# Pyridoxamine 5'-phosphate oxidase and a 70-residue minibinder

The target is pyridoxamine 5'-phosphate oxidase from a Chloroflexota bacterium.

Target sequence: MPSPAAARAAVAAARWARSGTEKRTAIACALFSFSEMFSAQDRARLLQANNIWLATVRPNQTPHLAPIWFVWHDEKAYICTGRRSVKARNIAANPHVSLALEDGNDPVVVQAKAKILNRAPSQVIELFQQKYQWDITNDSTYDAVIEITPQRVVL

Starting binder, our first template: SEEEENREVGELFEVIALFAKAMDEEGRGRAFLSFVLRLTKEILTKSEFNKLFELMKKRWPNVEEIKAEL

This is the structural model for those sequences.
């Protein structure tokens, strides 16, 4: 159930949108979608999961799927991998990705966009250290930090 | 008209402020403001966005930093 604050916001957005253009409808829908994207339970699972499955698209349009270490921060997933890895090259050519947690009986499946960062946020660096005892700033093999921004929860 | 635009932007700001309160209670306030800036910059006219951003700066002092990070 939504909080009283979230319920009030949703009602206000619906009222504001009903008298308006496609622009108002688009904005109201986007605000609502952001607010409802993840439950508290699913956020806790994203924070605690050791691995996430990452699907990327190869240049020949065939899928690539692999488990990977990640941190969850600011409603995004962050991974650190080799810049020449299959997944990094796929993302550089096509930013559309999917993420899934491991338990198919209680799924979290997300459509997302990925972006290779020039510099990892300091909090992301700290989270990798805390979660995996891994200093990502000092790793010549895994030299790409990738930000994955959820667009839509599928399951 | 300028008056209509001001009213429209003000109404949108009030809706955003209600969501921001809800998101802040969930620990998602900063992420929400970042999302709003990206969304509104894409959808609104430059004039509308600038007016909205000025209202947002008054309410959330950190929003200027967030915009710079986009």
């Amino acid at each position: 159930m939504p909080s009283p604050a979230a319920a009030r916001a949703a009602v206000a957005a619906a009222r504001w949108a009903r008298s308006g253009t496609e622009k108002r409808t688009a904005i109201a829908c986007a605000l609502f979608s952001f607010s409802e994207m993840f439950s508290a339970q699913d956020r806790a699972r994203l924070l605690q999961a050791n691995n996430i499955w990452l699907a990327t698209v190869r240049p020949n349009q065939t899928p690539h799927l692999a488990p990977i270490w990640f941190v969850w921060h600011d409603e995004k997933a962050y991974i650190c991998t080799g810049r020449r890895s299959v997944k990094a090259r796929n993302i550089a050519a096509n930013p559309h990705v999917s993420l899934a947690l491991e338990d198919g009986n209680d799924p979290v499946v997300v459509q997302a966009k990925a972006k290779i960062l020039n510099r990892a946020p300091s909090q992301v660096i700290e989270l990798f250290q805390q979660k995996y005892q891994w200093d990502i700033t000092n790793d010549s093999t895994y030299d790409a930090v990738i930000e994955i921004t959820p667009q839509r929860v599928v399951l | 008209s300028e008056e209509e635009e001001n009213r429209e932007v003000g109404e949108l700001f009030e809706v955003i402020a209600l969501f921001a309160k809800a998101m802040d209670e969930e620990g998602r306030g900063r992420a929400f403001l970042s999302f709003v800036l990206r969304l509104t910059k894409e959808i609104l006219t430059k004039s509308e966005f600038n007016k909205l951003f000025e209202l947002m700066k008054k309410r959330w002092p950190n929003v200027e930093e967030i915009k710079a990070e986009l």

Every structure and every binding outcome here is computed, not measured, so take each one as a prediction.

## L12V

The first mutant carries one replacement, L12V, in the binder's helix 1. It scores about level with the template, so the template stays as it is. Leu12 packs on the target's Trp16 and Ile27, and Val12 still reaches both. Around it, the binder's Glu11 picks up a hydrogen bond to the target's Trp16, while the binder's Leu39 loses its packing on Ile27. The likely reason for the tie is that valine, though smaller, is still greasy enough for this nonpolar spot.

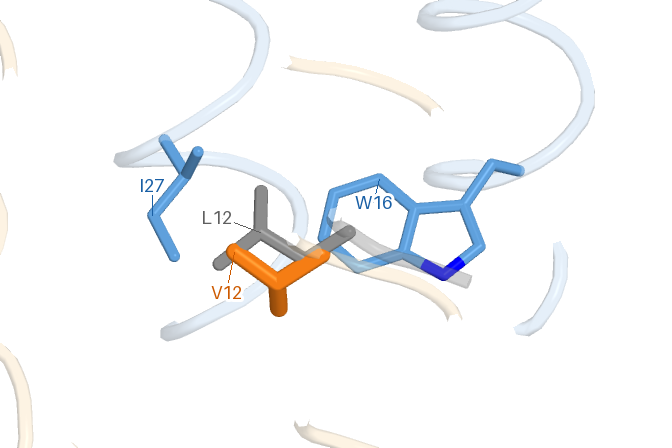
Close-up of L12V with the target's Trp16 and Ile27; the old side chain is gray, the new one orange and the target's residues blue. Each close-up shows one of several predicted models, with close polar atoms joined by dashes; a bond that most other predictions lack is treated as absent in the text.

## E25R

Next comes E25R, near the end of helix 1. This replacement is predicted to be harmless, no better and no worse than the template, and it is not carried forward. Glu25 has only a marginal contact with the target's Ala5. Arg25 packs on Ala5 more firmly, but it also brings its positive charge close to the target's Arg8. A plausible reading is that the extra packing and the like-charge repulsion roughly cancel.

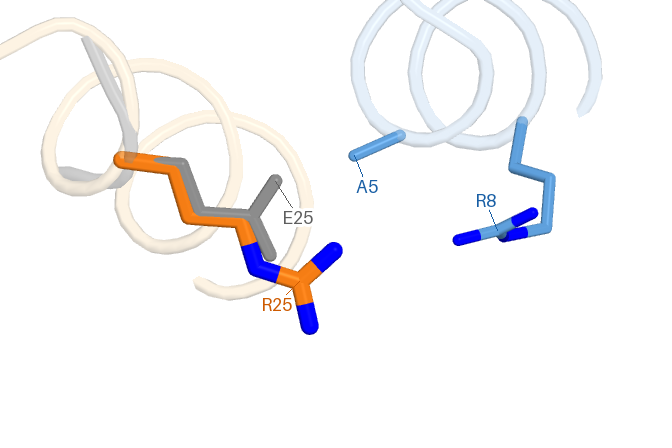
Close-up of E25R with the target's Ala5 and Arg8.

## F19Y with E26D

This mutant makes two replacements in helix 1, F19Y and E26D. Together they are expected to enhance affinity, and both go into the new template.

Phe19 sits among the target's Ala9, Ala13, Leu31, Phe32 and Ser35. Tyr19 keeps Ala9, Leu31 and Ser35, gains Ala10, and gives up Ala13 and Phe32. At position 26, glutamate has a marginal contact with the target's Arg43, and aspartate has no steady contact in this model. Tyrosine keeps the aromatic ring and adds a hydroxyl, which may suit a patch that mixes alanines with a serine. Still, the contacts don't clearly account for the gain, and we can't say which replacement earns it.

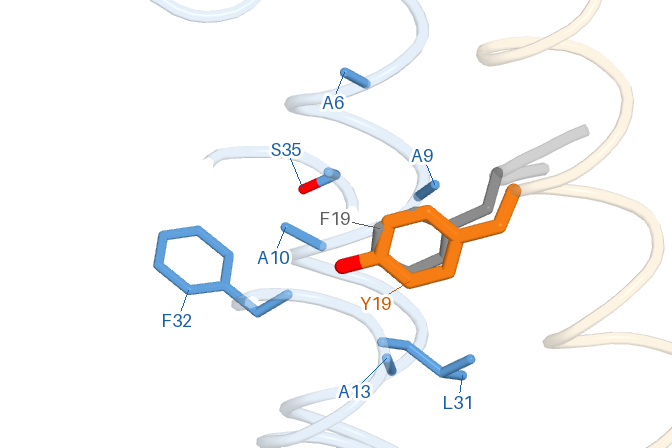
Close-up of F19Y with the target's Ala6, Ala9, Ala10, Ala13, Leu31, Phe32 and Ser35.

## L12F with R28Y and A31Y

Now three replacements at once, all to aromatics: L12F in helix 1, then R28Y and A31Y in helix 2. The mutant is far inferior by the score, and the template stands.

Phe12 still packs on the target's Trp16 and Ile27, so that contact survives. The bigger change is at position 28. There the template's Arg28 side chain hydrogen-bonds to the backbone of the target's Ser35 and packs on Ser35, Arg43 and Glu75. Tyr28 is left with faint contacts to Met37 and Phe38. At position 31, alanine's backbone hydrogen bond to the target's Asp74 disappears, and Tyr31 packs on Phe34 instead. Losing the arginine's polar contacts probably hurts, but the three changes can't be separated here.

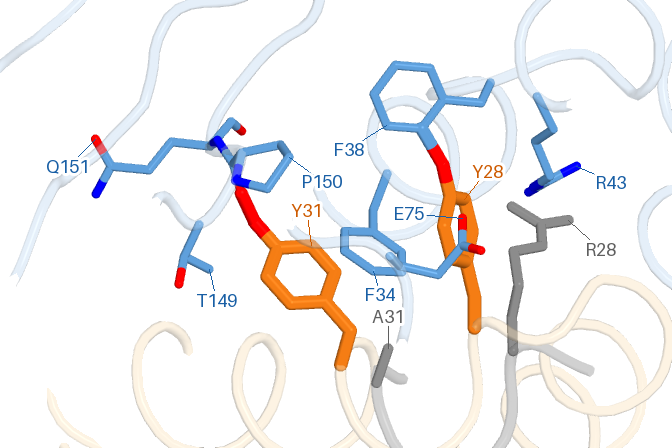
Close-up of R28Y and A31Y with the target's Phe34, Phe38, Arg43, Glu75, Thr149, Pro150 and Gln151.

## V15L with R28N

Here we pair V15L in helix 1 with R28N in helix 2. The pair is predicted to weaken binding, so neither is kept.

Val15 packs on the target's Ala13 and Trp16. Leu15 holds both and adds Ala12 and Leu31, so on contacts alone it looks like an improvement. Asn28, by contrast, loses the hydrogen bond to the backbone of Ser35 and the packing on Ser35 and Glu75, keeping only the target's Arg43, which it now hydrogen-bonds. Asparagine is shorter than arginine and uncharged, which may be why it covers less of this site. That points suspicion at position 28, without proving that Leu15 is blameless.

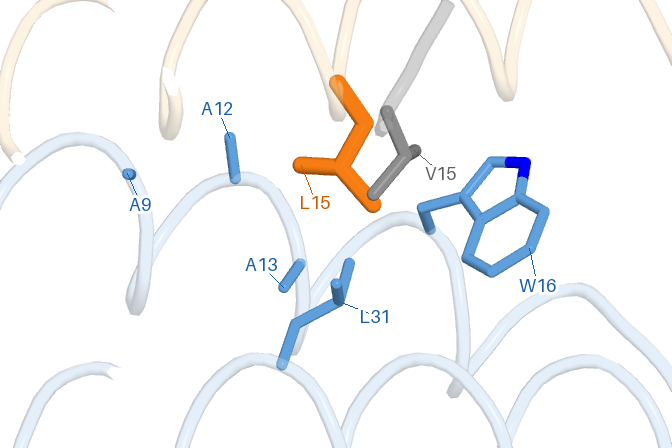
Close-up of V15L with the target's Ala9, Ala12, Ala13, Trp16 and Leu31.

## Y19H with A22N and F35R

This mutant puts polar side chains at three buried contact points: Y19H and A22N in helix 1, and F35R in helix 2. Its score falls far below the template's, and the template is unchanged.

In the template, Tyr19 packs on the target's Ala9, Ala10, Leu31 and Ser35; Ala22 on Ala5 and Ala6; Phe35 on Ala30, Leu31 and Phe34. In the mutant, the model can't place any of the three new side chains with confidence, so there are no new contacts to read. The likely trouble is polarity, since all three replacements face mostly nonpolar target residues. How the damage divides among them remains open.

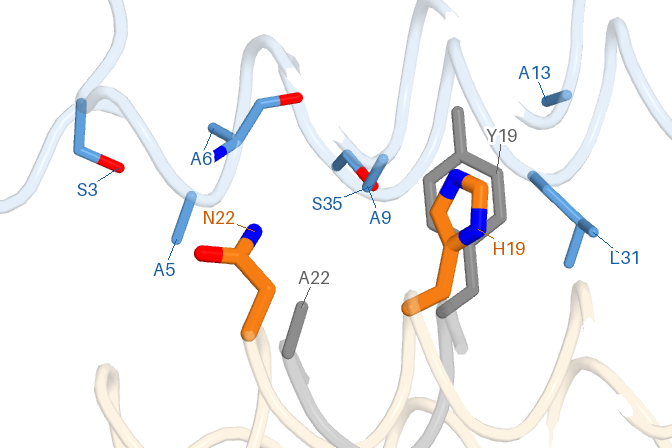
Close-up of Y19H and A22N with the target's Ser3, Ala5, Ala6, Ala9, Ala13, Leu31 and Ser35.

## A31G

A single replacement this time, A31G in helix 2. It is predicted to strengthen binding, and Gly31 joins the template.

On local contacts this is a surprise. Ala31 has a backbone hydrogen bond to the target's Asp74 and packs on Asp74 and Glu75; Gly31 only grazes Phe34, Asp74 and Glu75. The gains appear elsewhere. The binder's Ser34 now hydrogen-bonds to the target's Lys76, and the binder's Arg38 forms a salt bridge with Glu147. Perhaps removing the methyl group lets helix 2 settle where those polar partners can meet. It is a useful reminder that a side chain can matter for the room it takes up.

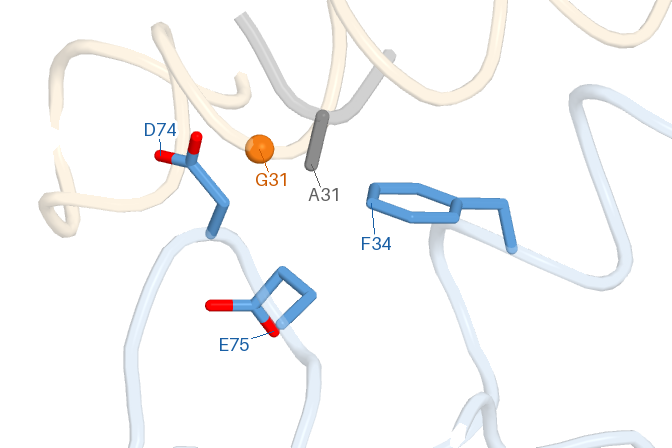
Close-up of A31G with the target's Phe34, Asp74 and Glu75.

## G31Y with E65N and E69W

Position 31 comes up again, with G31Y in helix 2 alongside E65N and E69W in helix 4. The mutant is expected to reduce affinity, and Gly31 stays in the template.

Tyr31 has only a slight contact with the target's Phe34, despite its size. Meanwhile the binder's Arg28 loses its packing on Arg43 and Glu75. In helix 4, Glu65 has a marginal contact with the target's Gln123 and Glu69 sits near the like-charged Asp74; neither Asn65 nor Trp69 makes a steady contact. Tyrosine's bulk may disturb the neighboring arginine, though the helix 4 changes could contribute too.

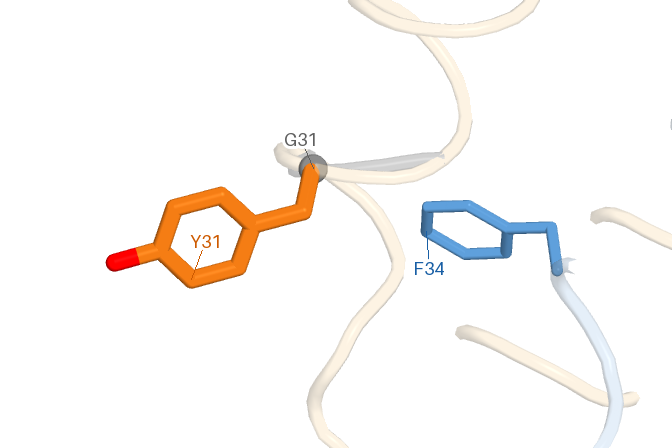
Close-up of G31Y with the target's Phe34, the old binder laid onto the new pose.

## V15G

Back to helix 1 for V15G, alone. It is predicted to be strongly harmful, and the template keeps Val15.

Val15 packs on the target's Ala13 and Trp16, and Gly15 has no steady contact with the target at all. The effects spread: the binder's Glu8 loses its salt bridge with Arg24, Tyr19 loses Ser35, and Ala22 loses Ala6. Some new packing appears, with Tyr19 on Ala13 and Met23 on Ala6, but it evidently doesn't compensate. The simplest inference is that glycine has no side chain to fill this nonpolar contact.

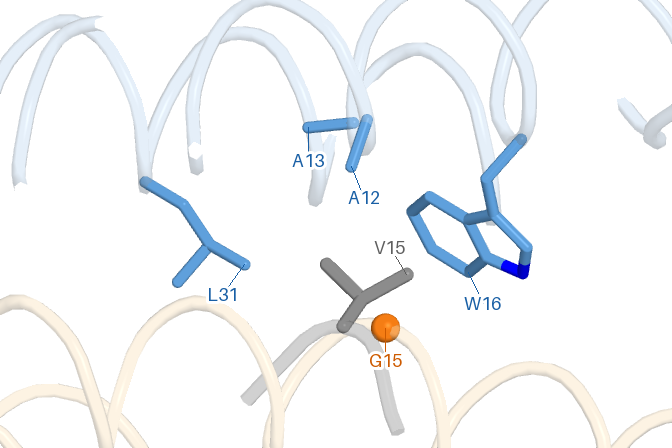
Close-up of V15G with the target's Ala12, Ala13, Trp16 and Leu31.

## R28Q

Now position 28 by itself, with R28Q in helix 2. This mutant scores far below the template, so Arg28 stays.

Gln28 still packs on the target's Arg43 and Glu75. What goes is the side chain's hydrogen bonding to the backbone of Phe34 and Ser35, along with the packing on Ser35. Farther along the helix, the binder's Ser34 loses its hydrogen bond to Lys76 and Arg38 its salt bridge with Glu147. Glutamine is polar but shorter and uncharged, and probably can't stand in for arginine here. Arg28 does sit close to the like-charged Arg43, yet removing its charge brings no predicted benefit.

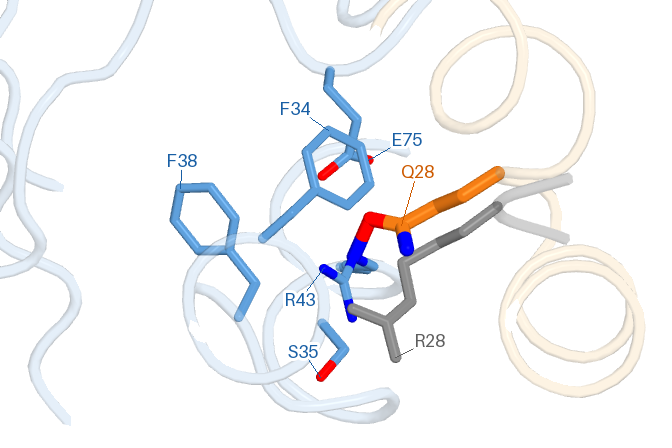
Close-up of R28Q with the target's Phe34, Ser35, Phe38, Arg43 and Glu75.

## E11K with F35H and E69R

Three replacements in three helices: E11K in helix 1, F35H in helix 2 and E69R in helix 4. The combination is inferior by the score, and the template carries on unaltered.

Glu11 forms a salt bridge with the target's Arg24; Lys11 sets a positive charge beside that same arginine. His35 keeps Ala30 and Phe34, adds a hydrogen bond to the backbone of Ala30, but loses Leu31. Arg69 only skims the target's Pro121. The charge reversal at position 11 is the plainest suspect, yet no single replacement can be blamed.

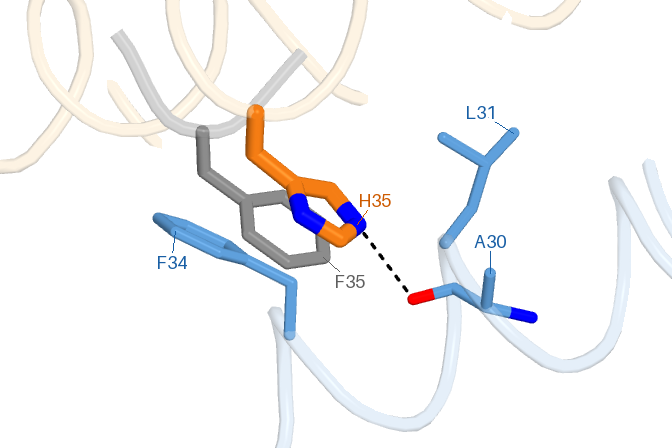
Close-up of F35H with the target's Ala30, Leu31 and Phe34.

## E25Y with G31A and E69P

This mutant returns alanine to position 31, as G31A, and adds E25Y in helix 1 and E69P in helix 4. It is predicted to weaken binding, and none of the three is adopted.

Ala31 makes the same faint contacts as Gly31, with the target's Phe34, Asp74 and Glu75. Tyr25 and Pro69 have no steady contact. Elsewhere, the binder's Arg30 loses its salt bridge with Asp74, and Ser34 its hydrogen bond to Lys76. The result agrees with the earlier preference for glycine at 31, but proline is a poor fit inside a helix and may carry part of the cost.

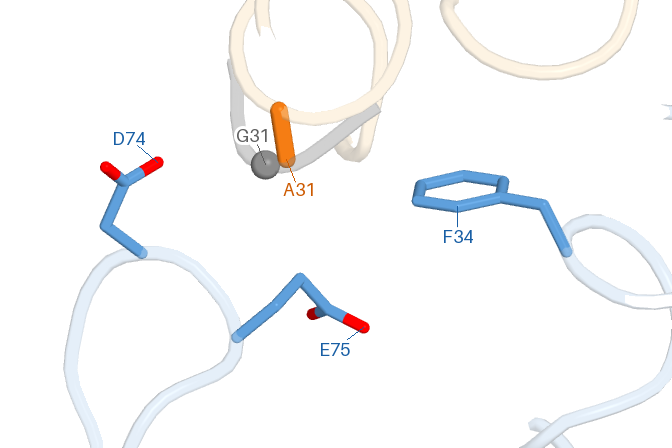
Close-up of G31A with the target's Phe34, Asp74 and Glu75.

## E8Y with G27D

Next are E8Y, early in helix 1, and G27D, in the loop after it. The mutant comes out about even with the template, which is retained.

Glu8 makes a salt bridge with the target's Arg24. Tyr8 gives that up and packs on Trp16, Lys23 and Arg24 instead. Gly27 has a marginal contact with the target's Arg43, and Asp27 has no steady one. Aromatic packing may be making up for the lost charge pair, assuming Asp27 matters little.

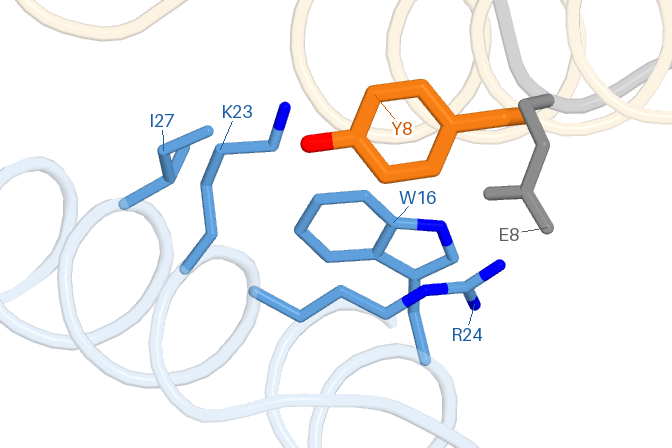
Close-up of E8Y with the target's Trp16, Lys23, Arg24 and Ile27.

## A17V

One replacement, A17V, in the middle of helix 1. It is predicted to be harmless, with no real change from the template, and it is not taken up. Neither Ala17 nor Val17 has a steady contact with the target. That fits the flat result: a modest change in size, away from the interface, has little to act on.

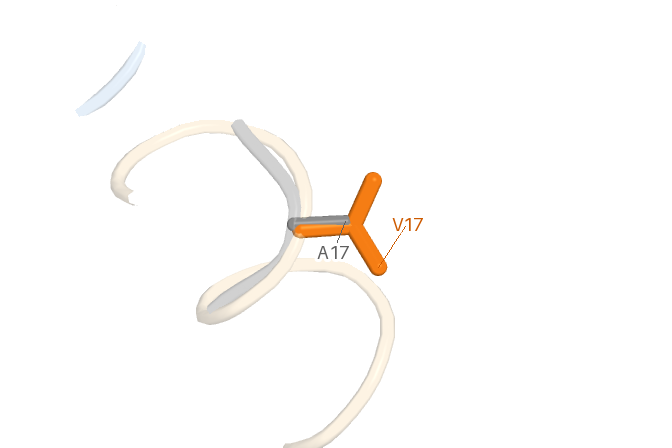
Close-up of A17V, where no target residue is close enough to be drawn.

## Y19D with E69A

Position 19 returns with Y19D in helix 1, joined by E69A in helix 4. Together they are predicted to be severely harmful, and Tyr19 stays.

Tyr19 packs on the target's Ala9, Ala10, Leu31 and Ser35, while Asp19 keeps only Ala9. Nearby, the binder's Leu18 loses Ala9, Ala22 loses Ala6, and Glu8 loses its salt bridge with Arg24. Ala69 makes no steady contact. A small, charged side chain is a poor substitute for an aromatic ring on this mostly nonpolar patch, which probably explains much of the drop, though E69A travels with it.

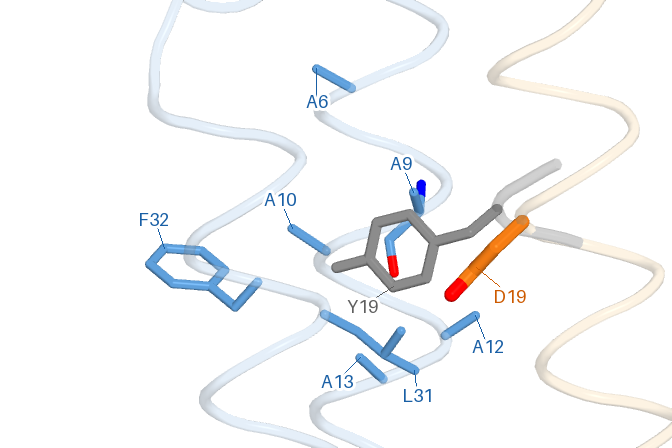
Close-up of Y19D with the target's Ala6, Ala9, Ala10, Ala12, Ala13, Leu31 and Phe32.

## M23Q

M23Q, in helix 1, is tested alone. It is expected to reduce affinity, so the template holds on to Met23. Met23 packs on the target's Phe34 and Ser35. Gln23 still packs on Phe34 and now hydrogen-bonds to Ser35, so the contact list looks respectable. The inference is that the new hydrogen bond doesn't repay the loss of a greasy side chain beside Phe34.

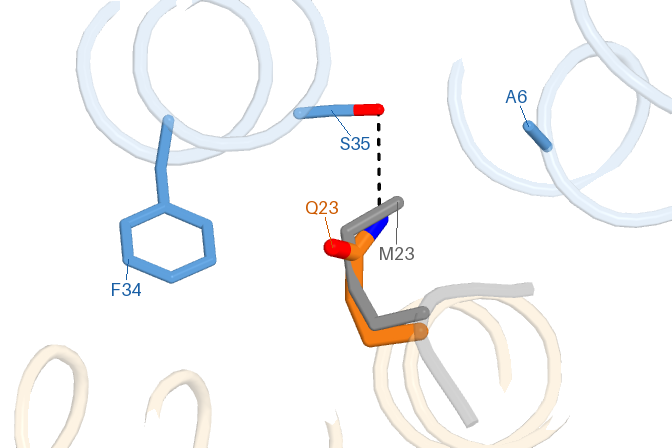
Close-up of M23Q with the target's Ala6, Phe34 and Ser35.

## E25S with R28T and L44I

This mutant combines E25S in helix 1, R28T in helix 2 and L44I in the loop after helix 2. It is far inferior by the score, and all three are dropped.

Thr28 has no steady contact with the target, so everything Arg28 does with Phe34, Ser35, Arg43 and Glu75 is gone. The binder's Ser34 and Arg38 also lose their polar links to Lys76 and Glu147. Ser25 loses a contact that was marginal anyway, and Ile44 grazes Lys23 and Ile27 just as Leu44 does. Threonine is short and uncharged, so position 28 is the likely source of most of the harm.

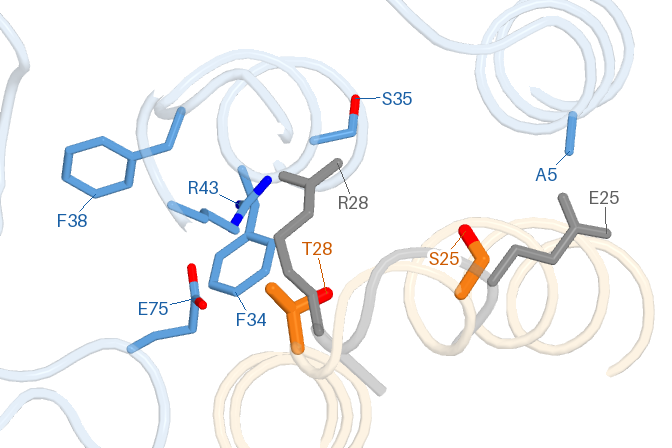
Close-up of R28T and E25S with the target's Ala5, Phe34, Ser35, Phe38, Arg43 and Glu75.

## I43L with K46D and L70N

Three replacements again: I43L near the end of helix 2, K46D in helix 3 and L70N at the binder's final residue. The mutant scores above the template, and all three are carried forward.

The contacts don't explain why. Ile43 packs on the target's Lys23 and Ile27, while Leu43 touches Lys23, Ala26 and Ile27 only lightly. Position 46 has no steady contact before or after, and position 70 has the same marginal contact with Lys115 either way. The gain belongs to the trio until each is tested alone.

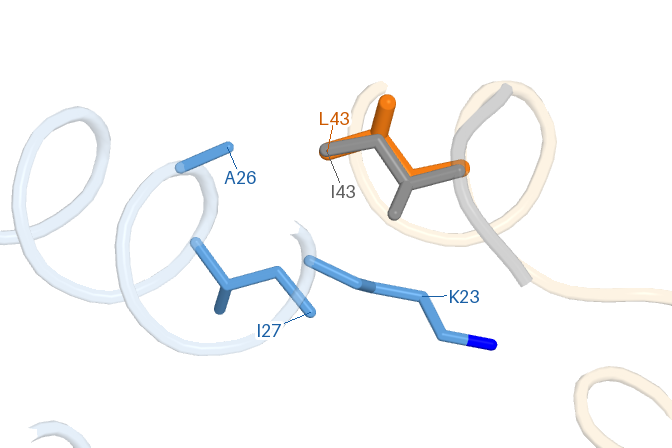
Close-up of I43L with the target's Lys23, Ala26 and Ile27.

## The finished design

This mutant is the best of the series, and is predicted to bind far better than the starting binder. It carries F19Y, E26D, A31G, I43L, K46D and L70N.

Final binder sequence: SEEEENREVGELFEVIALYAKAMDEDGRGRGFLSFVLRLTKELLTDSEFNKLFELMKKRWPNVEEIKAEN

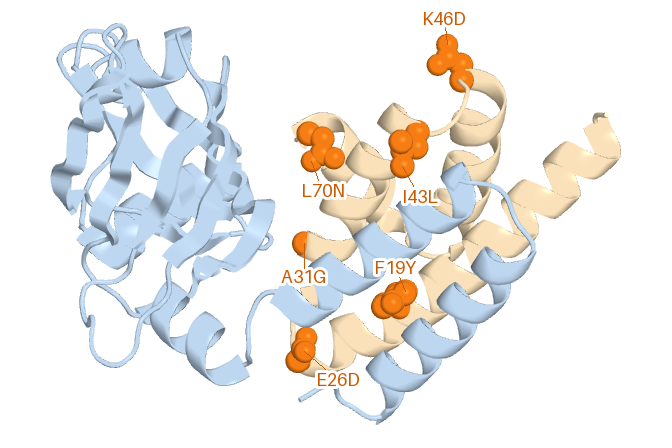
The whole final complex, with the target pale blue, the binder pale orange and the side chains that differ from the start as orange spheres.

## What this target wants from a binder

The predictions favor a nonpolar face on helix 1. Position 15 needs a real side chain against the target's Ala13 and Trp16: valine works and glycine fails badly on its own. Position 12 accepts leucine or valine. Position 23 prefers methionine to glutamine beside Phe34. Position 19 favors an aromatic, with tyrosine in the best design; histidine and aspartate appear only in mutants that do much worse, always with company. Ala22 and Phe35 also look best left nonpolar, though the evidence there comes from combinations.

On helix 2, Arg28 is the side chain to protect. Glutamine alone is strongly harmful in the predictions, and asparagine, threonine and tyrosine all appear in losing mutants. Position 31 wants to be small: glycine beats alanine in a direct comparison, and tyrosine does poorly in combination.

For charge, acidic residues suit the target's Arg24 and Lys23. Glu11 looks worth keeping, and lysine there is a doubtful choice. Glu8 seems more flexible, since tyrosine is tolerated alongside G27D.

So avoid polar side chains on the alanine-rich patch, bulk at position 31, and any trade of Arg28 for something shorter. The benefits of E26D, I43L, K46D and L70N are still unassigned, and testing them singly is the natural next step.